A site built from helix surfaces and a short loop poses a mixed chemical problem, because a binder has to accommodate exposed backbone, small nonpolar patches and charged side chains at once. The target here was a CARD domain-containing protein from Euacanthomorphacea, possibly just one domain of it, and the binder was a 113-residue nanobody. All structures and binding effects described below were predicted by computation, and none was measured in a laboratory.

Target sequence: TAQEKLFQVRSSFVDKVSDPVLNKLLDELLHCGVLTDSENEVLRAKPRADKARELIDTVRKKGVDASTELIKVLKANDPYCCRELGLC

Starting nanobody: EVQLVESGGGVVQPGGSLRLSCVASRIIFSSSNFAWYRQTPGNQRDWLATIKLLGRTIYADSVKGRFTVSRDNAKNTVYLQMNSLRPEDTALYYCRDGYGPYWGQGTLVTVSS

This is the structural model for those sequences.
Amino acid sequence: TAQEKLFQVRSSFVDKVSDPVLNKLLDELLHCGVLTDSENEVLRAKPRADKARELIDTVRKKGVDASTELIKVLKANDPYCCRELGLC
Amino acid sequence: EVQLVESGGGVVQPGGSLRLSCVASRIIFSSSNFAWYRQTPGNQRDWLATIKLLGRTIYADSVKGRFTVSRDNAKNTVYLQMNSLRPEDTALYYCRDGYGPYWGQGTLVTVSS
């Protein structure tokens, strides 16, 4: 499942995703509602690695559809990273 | 100013069904994503489901298979069909558009025997 894939690549995601890409993912996930305003505000304030870690964990725990959405928006915003992680 | 009005809440027995409505005004409805949330006292709002502007739907695992979100662009309305309701579904239910911070007043759903 998409949430299992996210768990498998978690360490690489934290290591490789840039802060500008993370902020775009936060915007997209807010616009589709997967993240609430409160979650988005807390995440945006964190340093890059903590932001990445908490983002992927928050989304993965919401389920398969939320996890699929993260992968889709990552592909749209950083297709190279998406392929390097093995998610695309 | 965007206005969102939820309705359709009420008291139902476990196993029952309800259909919630959210009527939106002052936005280009066909250009917006809409999402449903619920909130119990003392907790943050939980995301339940989203319907995207082209009709694609995504669900939190907690409600997938029991709840269905739909939209009627001609009526500027989003619906949440809730089936197989449980006492744990008791909450204030809100809709939200994806481009603004606008929340409705919510509609209360109580599931009790």

Residues were numbered sequentially along each chain, not by an antibody convention. Each design was made from, and compared with, the best sequence so far, called the parent sequence.

## Design 1: Gly98Ala

Gly98, in the binder's CDR3, only grazed target His31. Variant Gly98Ala behaved, in the predictions, as a binder equivalent to the parent sequence. The added methyl group packed against His31, so there seemed to be room for it but little to gain. The mutation was not kept.

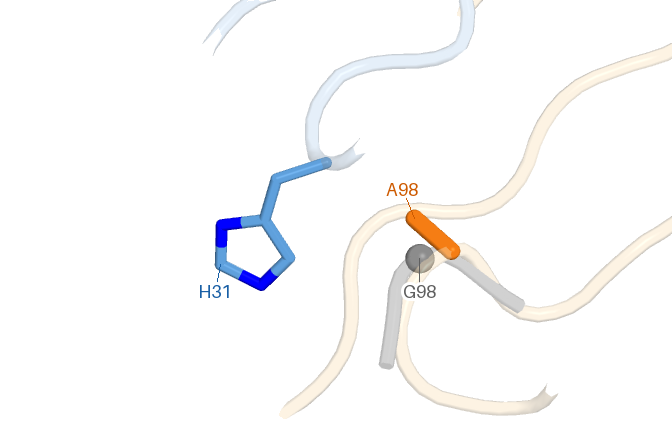
Gly98Ala beside target His31, with the old side chain in gray, the new one in orange and target residues in blue. The close-ups each come from a single predicted structure, whose polar contacts are dashed; the text follows the consensus of the predictions, so the two can differ.

## Design 2: Arg56Tyr and Arg96Asn

Binder Arg56, in CDR2, formed a salt bridge with target Glu69 but lay near the like-charged target Lys72. Arg96, in CDR3, paired with target Asp37. Together, the mutations left predicted binding about where it was, and neither was retained.

Tyr56 hydrogen-bonded to Lys72, Asn96 found no stable partner, and binder Trp47 gained packing on target Lys62 and Ala66. These gains, with relief of the repulsion, may have offset the lost salt bridges.

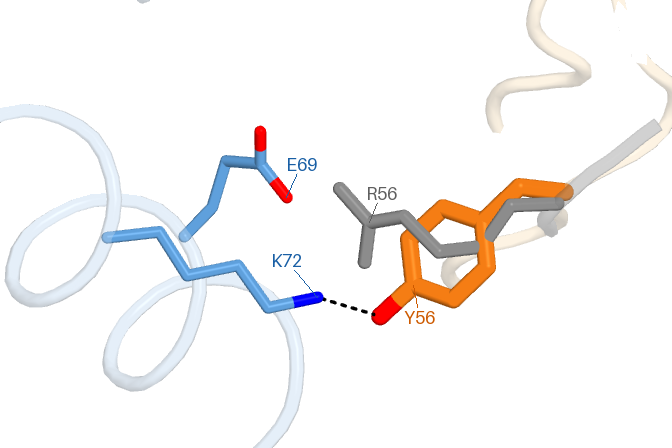
Arg56Tyr with target Glu69 and Lys72.

## Design 3: Thr50Leu

Thr50, in the binder's CDR2, packed on target Cys32 and hydrogen-bonded to its backbone. The Thr50Leu variant's modelled grip on the target was far looser than before, and it was discarded. No reliable binding arrangement emerged. Leucine is larger and has no hydroxyl, so it probably crowded the site while leaving the target backbone unpaired.

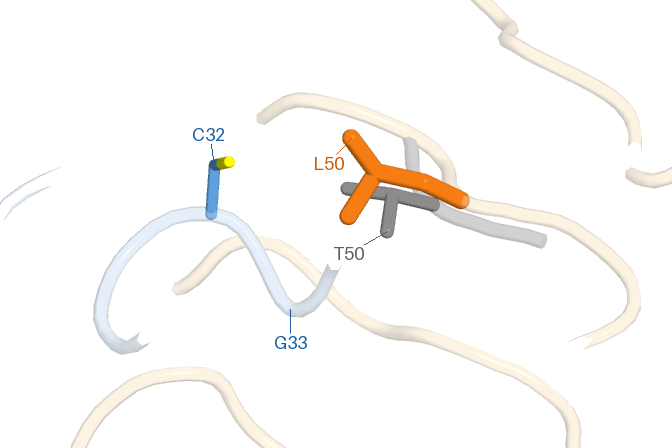
Thr50Leu with target Cys32 and Gly33.

## Design 4: Arg56Tyr and Arg96Tyr

These mutations replaced the binder arginines that paired with target Glu69 and Asp37, respectively. Our calculations indicated that the combination disfavored complex formation, so the parent sequence stood.

Tyr56 only brushed Glu69 and Lys72, while Tyr96 hydrogen-bonded to the backbone of target Leu30 and packed on target Gly33. Binder Trp47 gained contact with target Ala66, and binder Pro101 with Asp37. However, Trp47 left Gly33, and binder Asp61 lost its backbone hydrogen bond to target Lys62. Only position 96 differed from design 2, suggesting that the bulky ring there disturbed the fit.

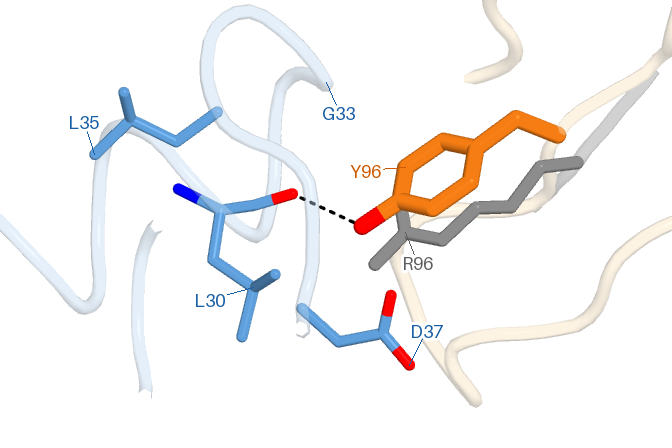
Arg96Tyr with target Leu30, Gly33, Leu35 and Asp37.

## Design 5: Gly98Glu

Binder Gly98 made only glancing contact with target His31. Given Gly98Glu, predicted binding dropped sharply, and the mutation was rejected. The complex could not be modelled with confidence. Since alanine had been tolerated, the likely cause was glutamate's length or its charge, which is costly to bury without a partner.

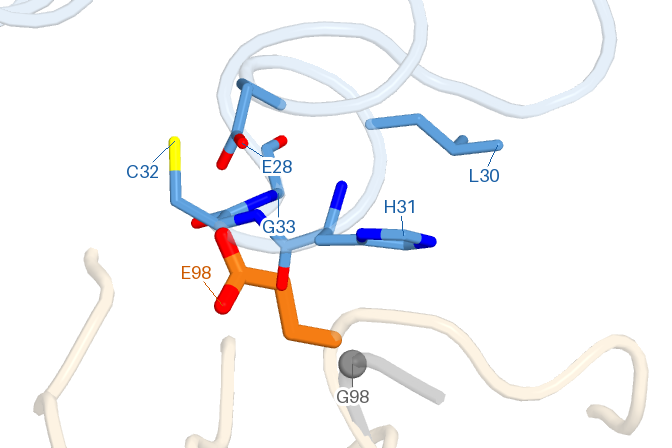
Gly98Glu laid onto the parent sequence's pose, with target Glu28, Leu30, His31, Cys32 and Gly33.

## Design 6: Thr57Pro and Ile58Ser

In the binder's CDR2, Thr57 skimmed target Asp65, and Ile58 packed on Asp65 and Glu69. The double variant behaved computationally as a severely compromised binder and was dropped. Its placement on the target was uncertain. Proline may have distorted the strand, and serine offered little nonpolar surface, but these effects could not be separated.

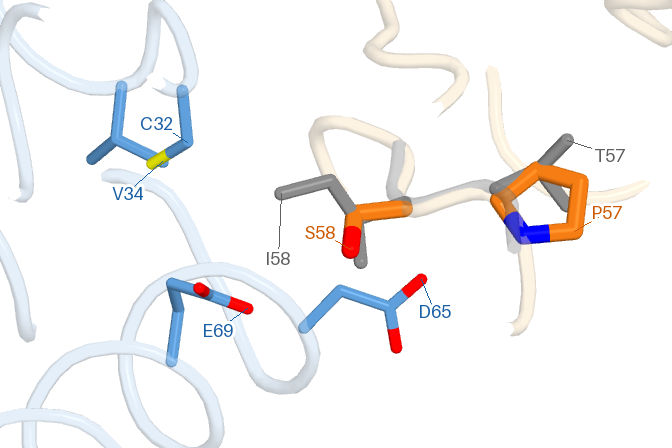
Thr57Pro and Ile58Ser with target Cys32, Val34, Asp65 and Glu69.

## Design 7: Thr57Val

Binder Thr57 lay at the edge of the interface, just reaching target Asp65. Thr57Val moved predicted binding neither up nor down to any clear degree and was not adopted. The similarly shaped valine made the same marginal contact, and binder Trp47 gained packing on target Ala66. The threonine hydroxyl apparently contributed little.

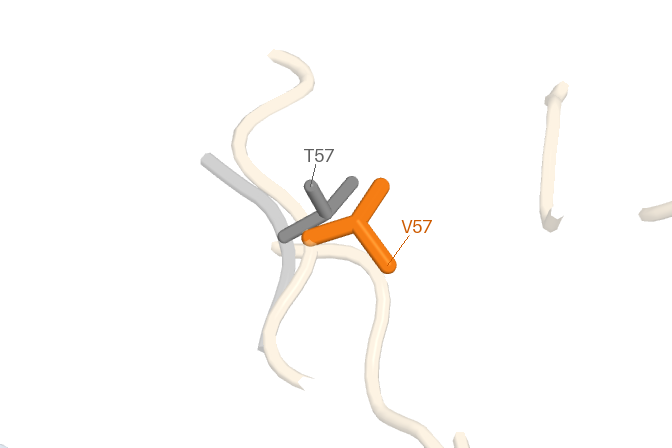
Thr57Val, with no target residue near enough to be drawn.

## Design 8: Asn33Asp and Thr50Leu

Binder Asn33, in CDR1, hydrogen-bonded to the backbone of target His31, and binder Thr50 to that of Cys32. This variant's computed hold on the target was much weaker than before, and it was set aside. No dependable model of the complex resulted. Aspartate cannot normally donate a side-chain hydrogen bond as asparagine does, but Thr50Leu alone had caused a large predicted loss, so the effect of Asn33Asp remained unknown.

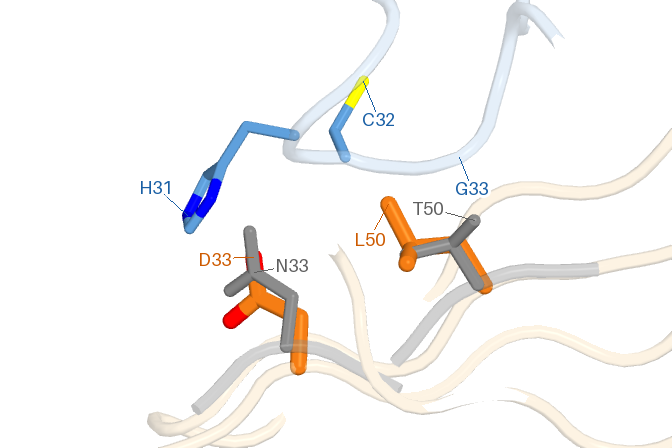
Asn33Asp and Thr50Leu with target His31, Cys32 and Gly33.

## Design 9: Tyr59Trp and Gly98Ser

Binder Tyr59, in CDR2, hydrogen-bonded through its backbone to target Asp65, while Gly98 lightly touched target His31. The calculations indicated that these mutations disfavored the complex, and neither was carried forward.

Trp59 preserved the backbone bond, and Ser98 packed on His31 and hydrogen-bonded to its backbone. Binder Lys64, however, stopped packing on Asp65. The larger ring may have displaced that lysine, although the loss could not be assigned to either mutation.

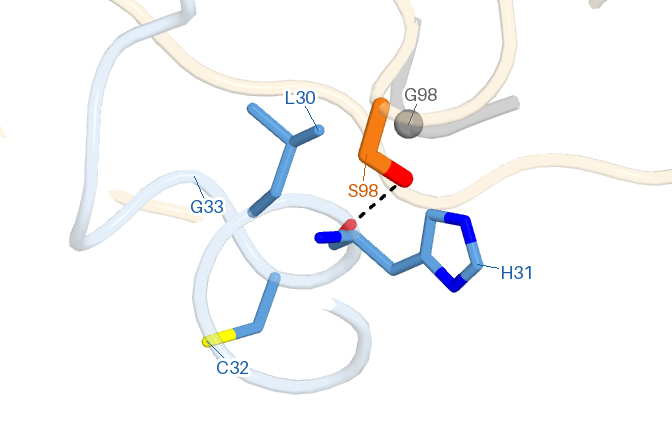
Gly98Ser with target Leu30, His31, Cys32 and Gly33.

## Design 10: Tyr99Thr

Tyr99, in the binder's CDR3, had no persistent contact with the target. With Tyr99Thr, predicted binding rose, and this variant became the parent sequence. Thr99 packed on target His31, although binder Asn33 lost its hydrogen bond to that residue's backbone. The smaller side chain may have let the loop settle more comfortably against the target.

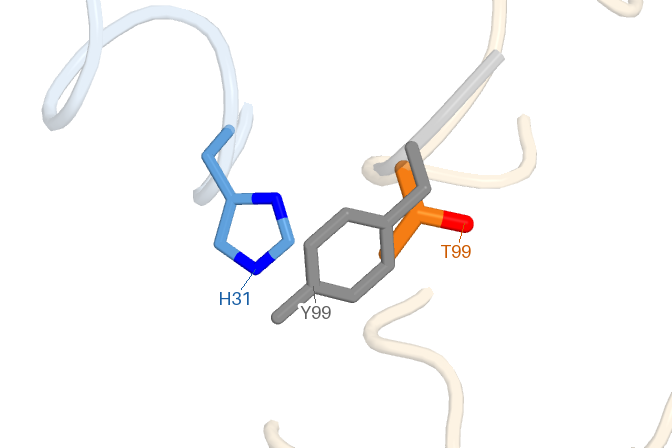
Tyr99Thr with target His31.

## Design 11: Leu53Pro and Ile58Leu

In the binder's CDR2, Leu53 made no lasting target contact, whereas Ile58 packed on target Asp65 and Glu69. The double variant behaved as an improved binder in the models and became the parent sequence, with Tyr99Thr retained.

Pro53 also stayed clear of the target, Leu58 kept the same partners, and binder Asn33 regained its bond to the backbone of target His31. Proline may have stiffened the loop, or leucine may have better fitted the nonpolar stems of the acidic residues. Neither mutation was tested alone.

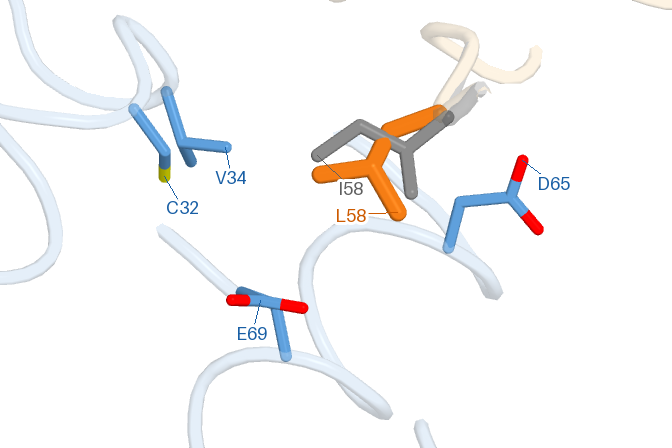
Ile58Leu with target Cys32, Val34, Asp65 and Glu69.

## Design 12: Arg96Ile

Binder Arg96 still formed its salt bridge with target Asp37. Arg96Ile pushed predicted binding downward and was not kept. Ile96 made no steady contact with the target. Asparagine had given up the same bridge without a net penalty in design 2, albeit beside another mutation, so the cost may have come partly from placing a branched, nonpolar group near the aspartate.

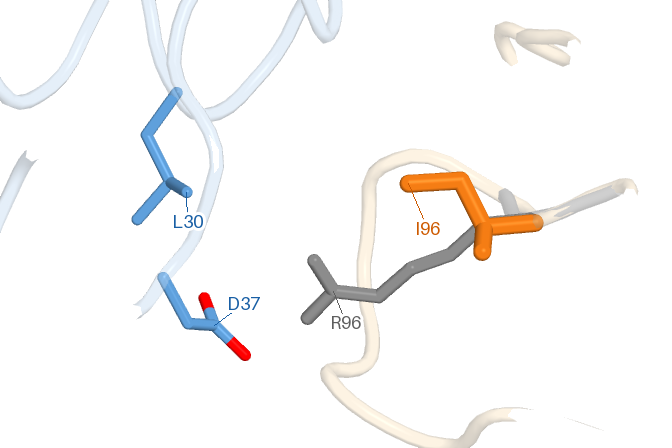
Arg96Ile with target Leu30 and Asp37.

## Design 13: Gly98Ala

In the current parent sequence, the backbone of binder Gly98 hydrogen-bonded to target His31. The Gly98Ala variant's predicted grip was no tighter or looser than before, and glycine was retained. Ala98 made only faint contacts with target Leu30 through Gly33. Its backbone bond disappeared, as did a bond from binder Asn33 to His31, suggesting that these bonds were individually of modest value.

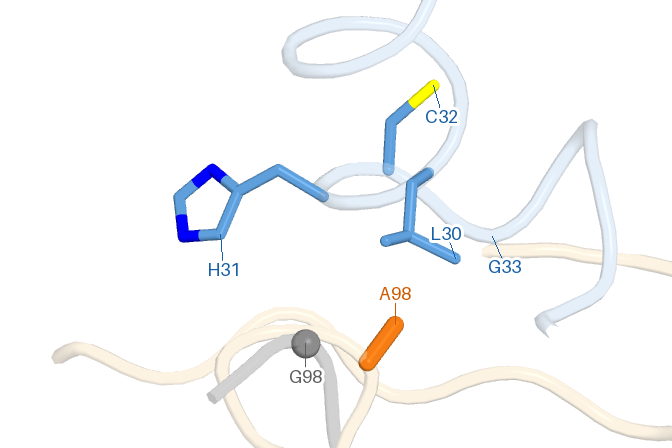
Gly98Ala with target Leu30, His31, Cys32 and Gly33.

## Design 14: Pro101Gly

Pro101, in the binder's CDR3, had no regular partner on the target. Our calculations indicated that Pro101Gly was roughly neutral toward complex formation, so the parent sequence was unchanged. Gly101 also lacked a partner. Binder Asn33 gained packing on target His31 while binder Gly98 lost its bond to it, consistent with a minor rearrangement of a looser loop.

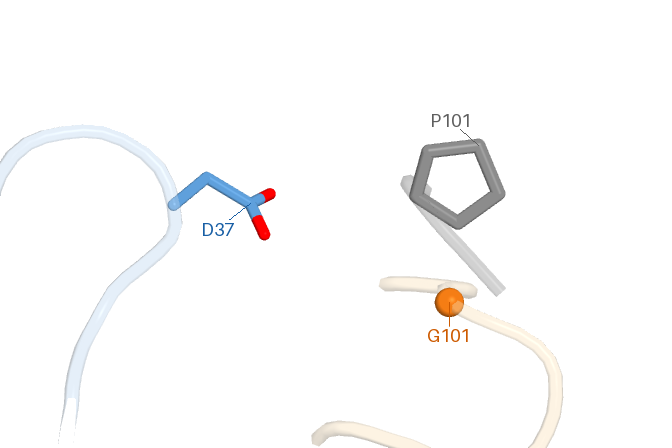
Pro101Gly with target Asp37.

## Design 15: Leu58Thr

Binder Leu58 rested against target Asp65 and Glu69. Given Leu58Thr, computed binding fell steeply, and the mutation was rejected. Thr58 packed on Asp65 but no longer on Glu69, and binder Trp47 lost its packing on target Lys62. This position apparently needed a larger nonpolar side chain to span the helix surface, which would also fit the result with serine in design 6.

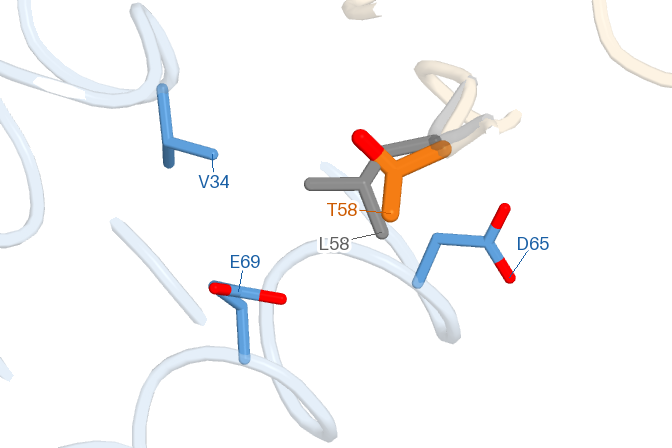
Leu58Thr with target Val34, Asp65 and Glu69.

## Design 16: Arg96His

This mutation replaced binder Arg96, the salt-bridge partner of target Asp37. Variant Arg96His was predicted to be about equivalent to the parent sequence and was not adopted. His96 had no stable target contact, and binder Gly98 lost its bond to target His31. The salt bridge thus seemed dispensable. Polarity and moderate size may explain why histidine and asparagine fared better here than isoleucine and tyrosine, though the contacts did not establish this.

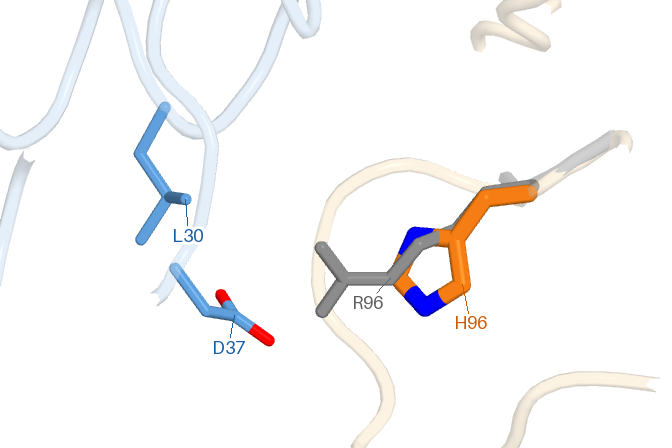
Arg96His with target Leu30 and Asp37.

## The final design and the target's preferences

The best design was design 11, which carried Leu53Pro, Ile58Leu and Tyr99Thr. Its interface was modelled with confidence, and its predicted binding was far better than that of the starting nanobody.

Final sequence: EVQLVESGGGVVQPGGSLRLSCVASRIIFSSSNFAWYRQTPGNQRDWLATIKPLGRTLYADSVKGRFTVSRDNAKNTVYLQMNSLRPEDTALYYCRDGTGPYWGQGTLVTVSS

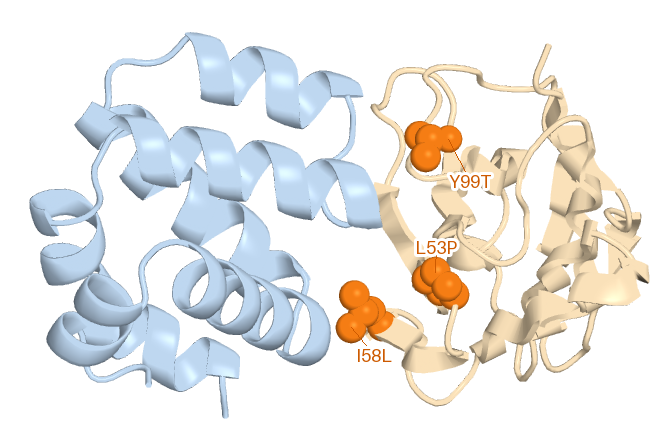
The final complex, with the target in pale blue, the binder in pale orange and the side chains that differ from the start as orange spheres.

The predictions favored a binder that paired with the exposed target backbone from His31 to Gly33, here through Asn33, Thr50 and framework Tyr37. Binder Trp47 covered target Gly33, Val34, Lys62 and Ala66, and Leu58 lay across Asp65 and Glu69. Around these, binder Lys52 and Arg56 paired with target Glu69, Lys64 with Asp65, and Arg96 with Asp37. Binder Tyr59 bonded to target Asp65, Asp61 to the backbone of Lys62 and Val64, and Gln44 to Ser38. Several of these positions were never mutated, so their importance rested on the modelled contacts alone.

Among the binder positions tested, the predictions favored a small hydrogen-bonding residue at 50, leucine or isoleucine at 58, glycine or alanine at 98, and threonine over tyrosine at 99, although the Thr99 contact with target His31 was not evident in the final model. Pro53 was favored together with Leu58. Position 96 accepted arginine, histidine or, alongside Tyr56, asparagine, while 57 tolerated valine and 101 glycine. The predictions argued most strongly against leucine at 50, a short polar residue at 58 and glutamate at 98, and also against isoleucine or tyrosine at 96.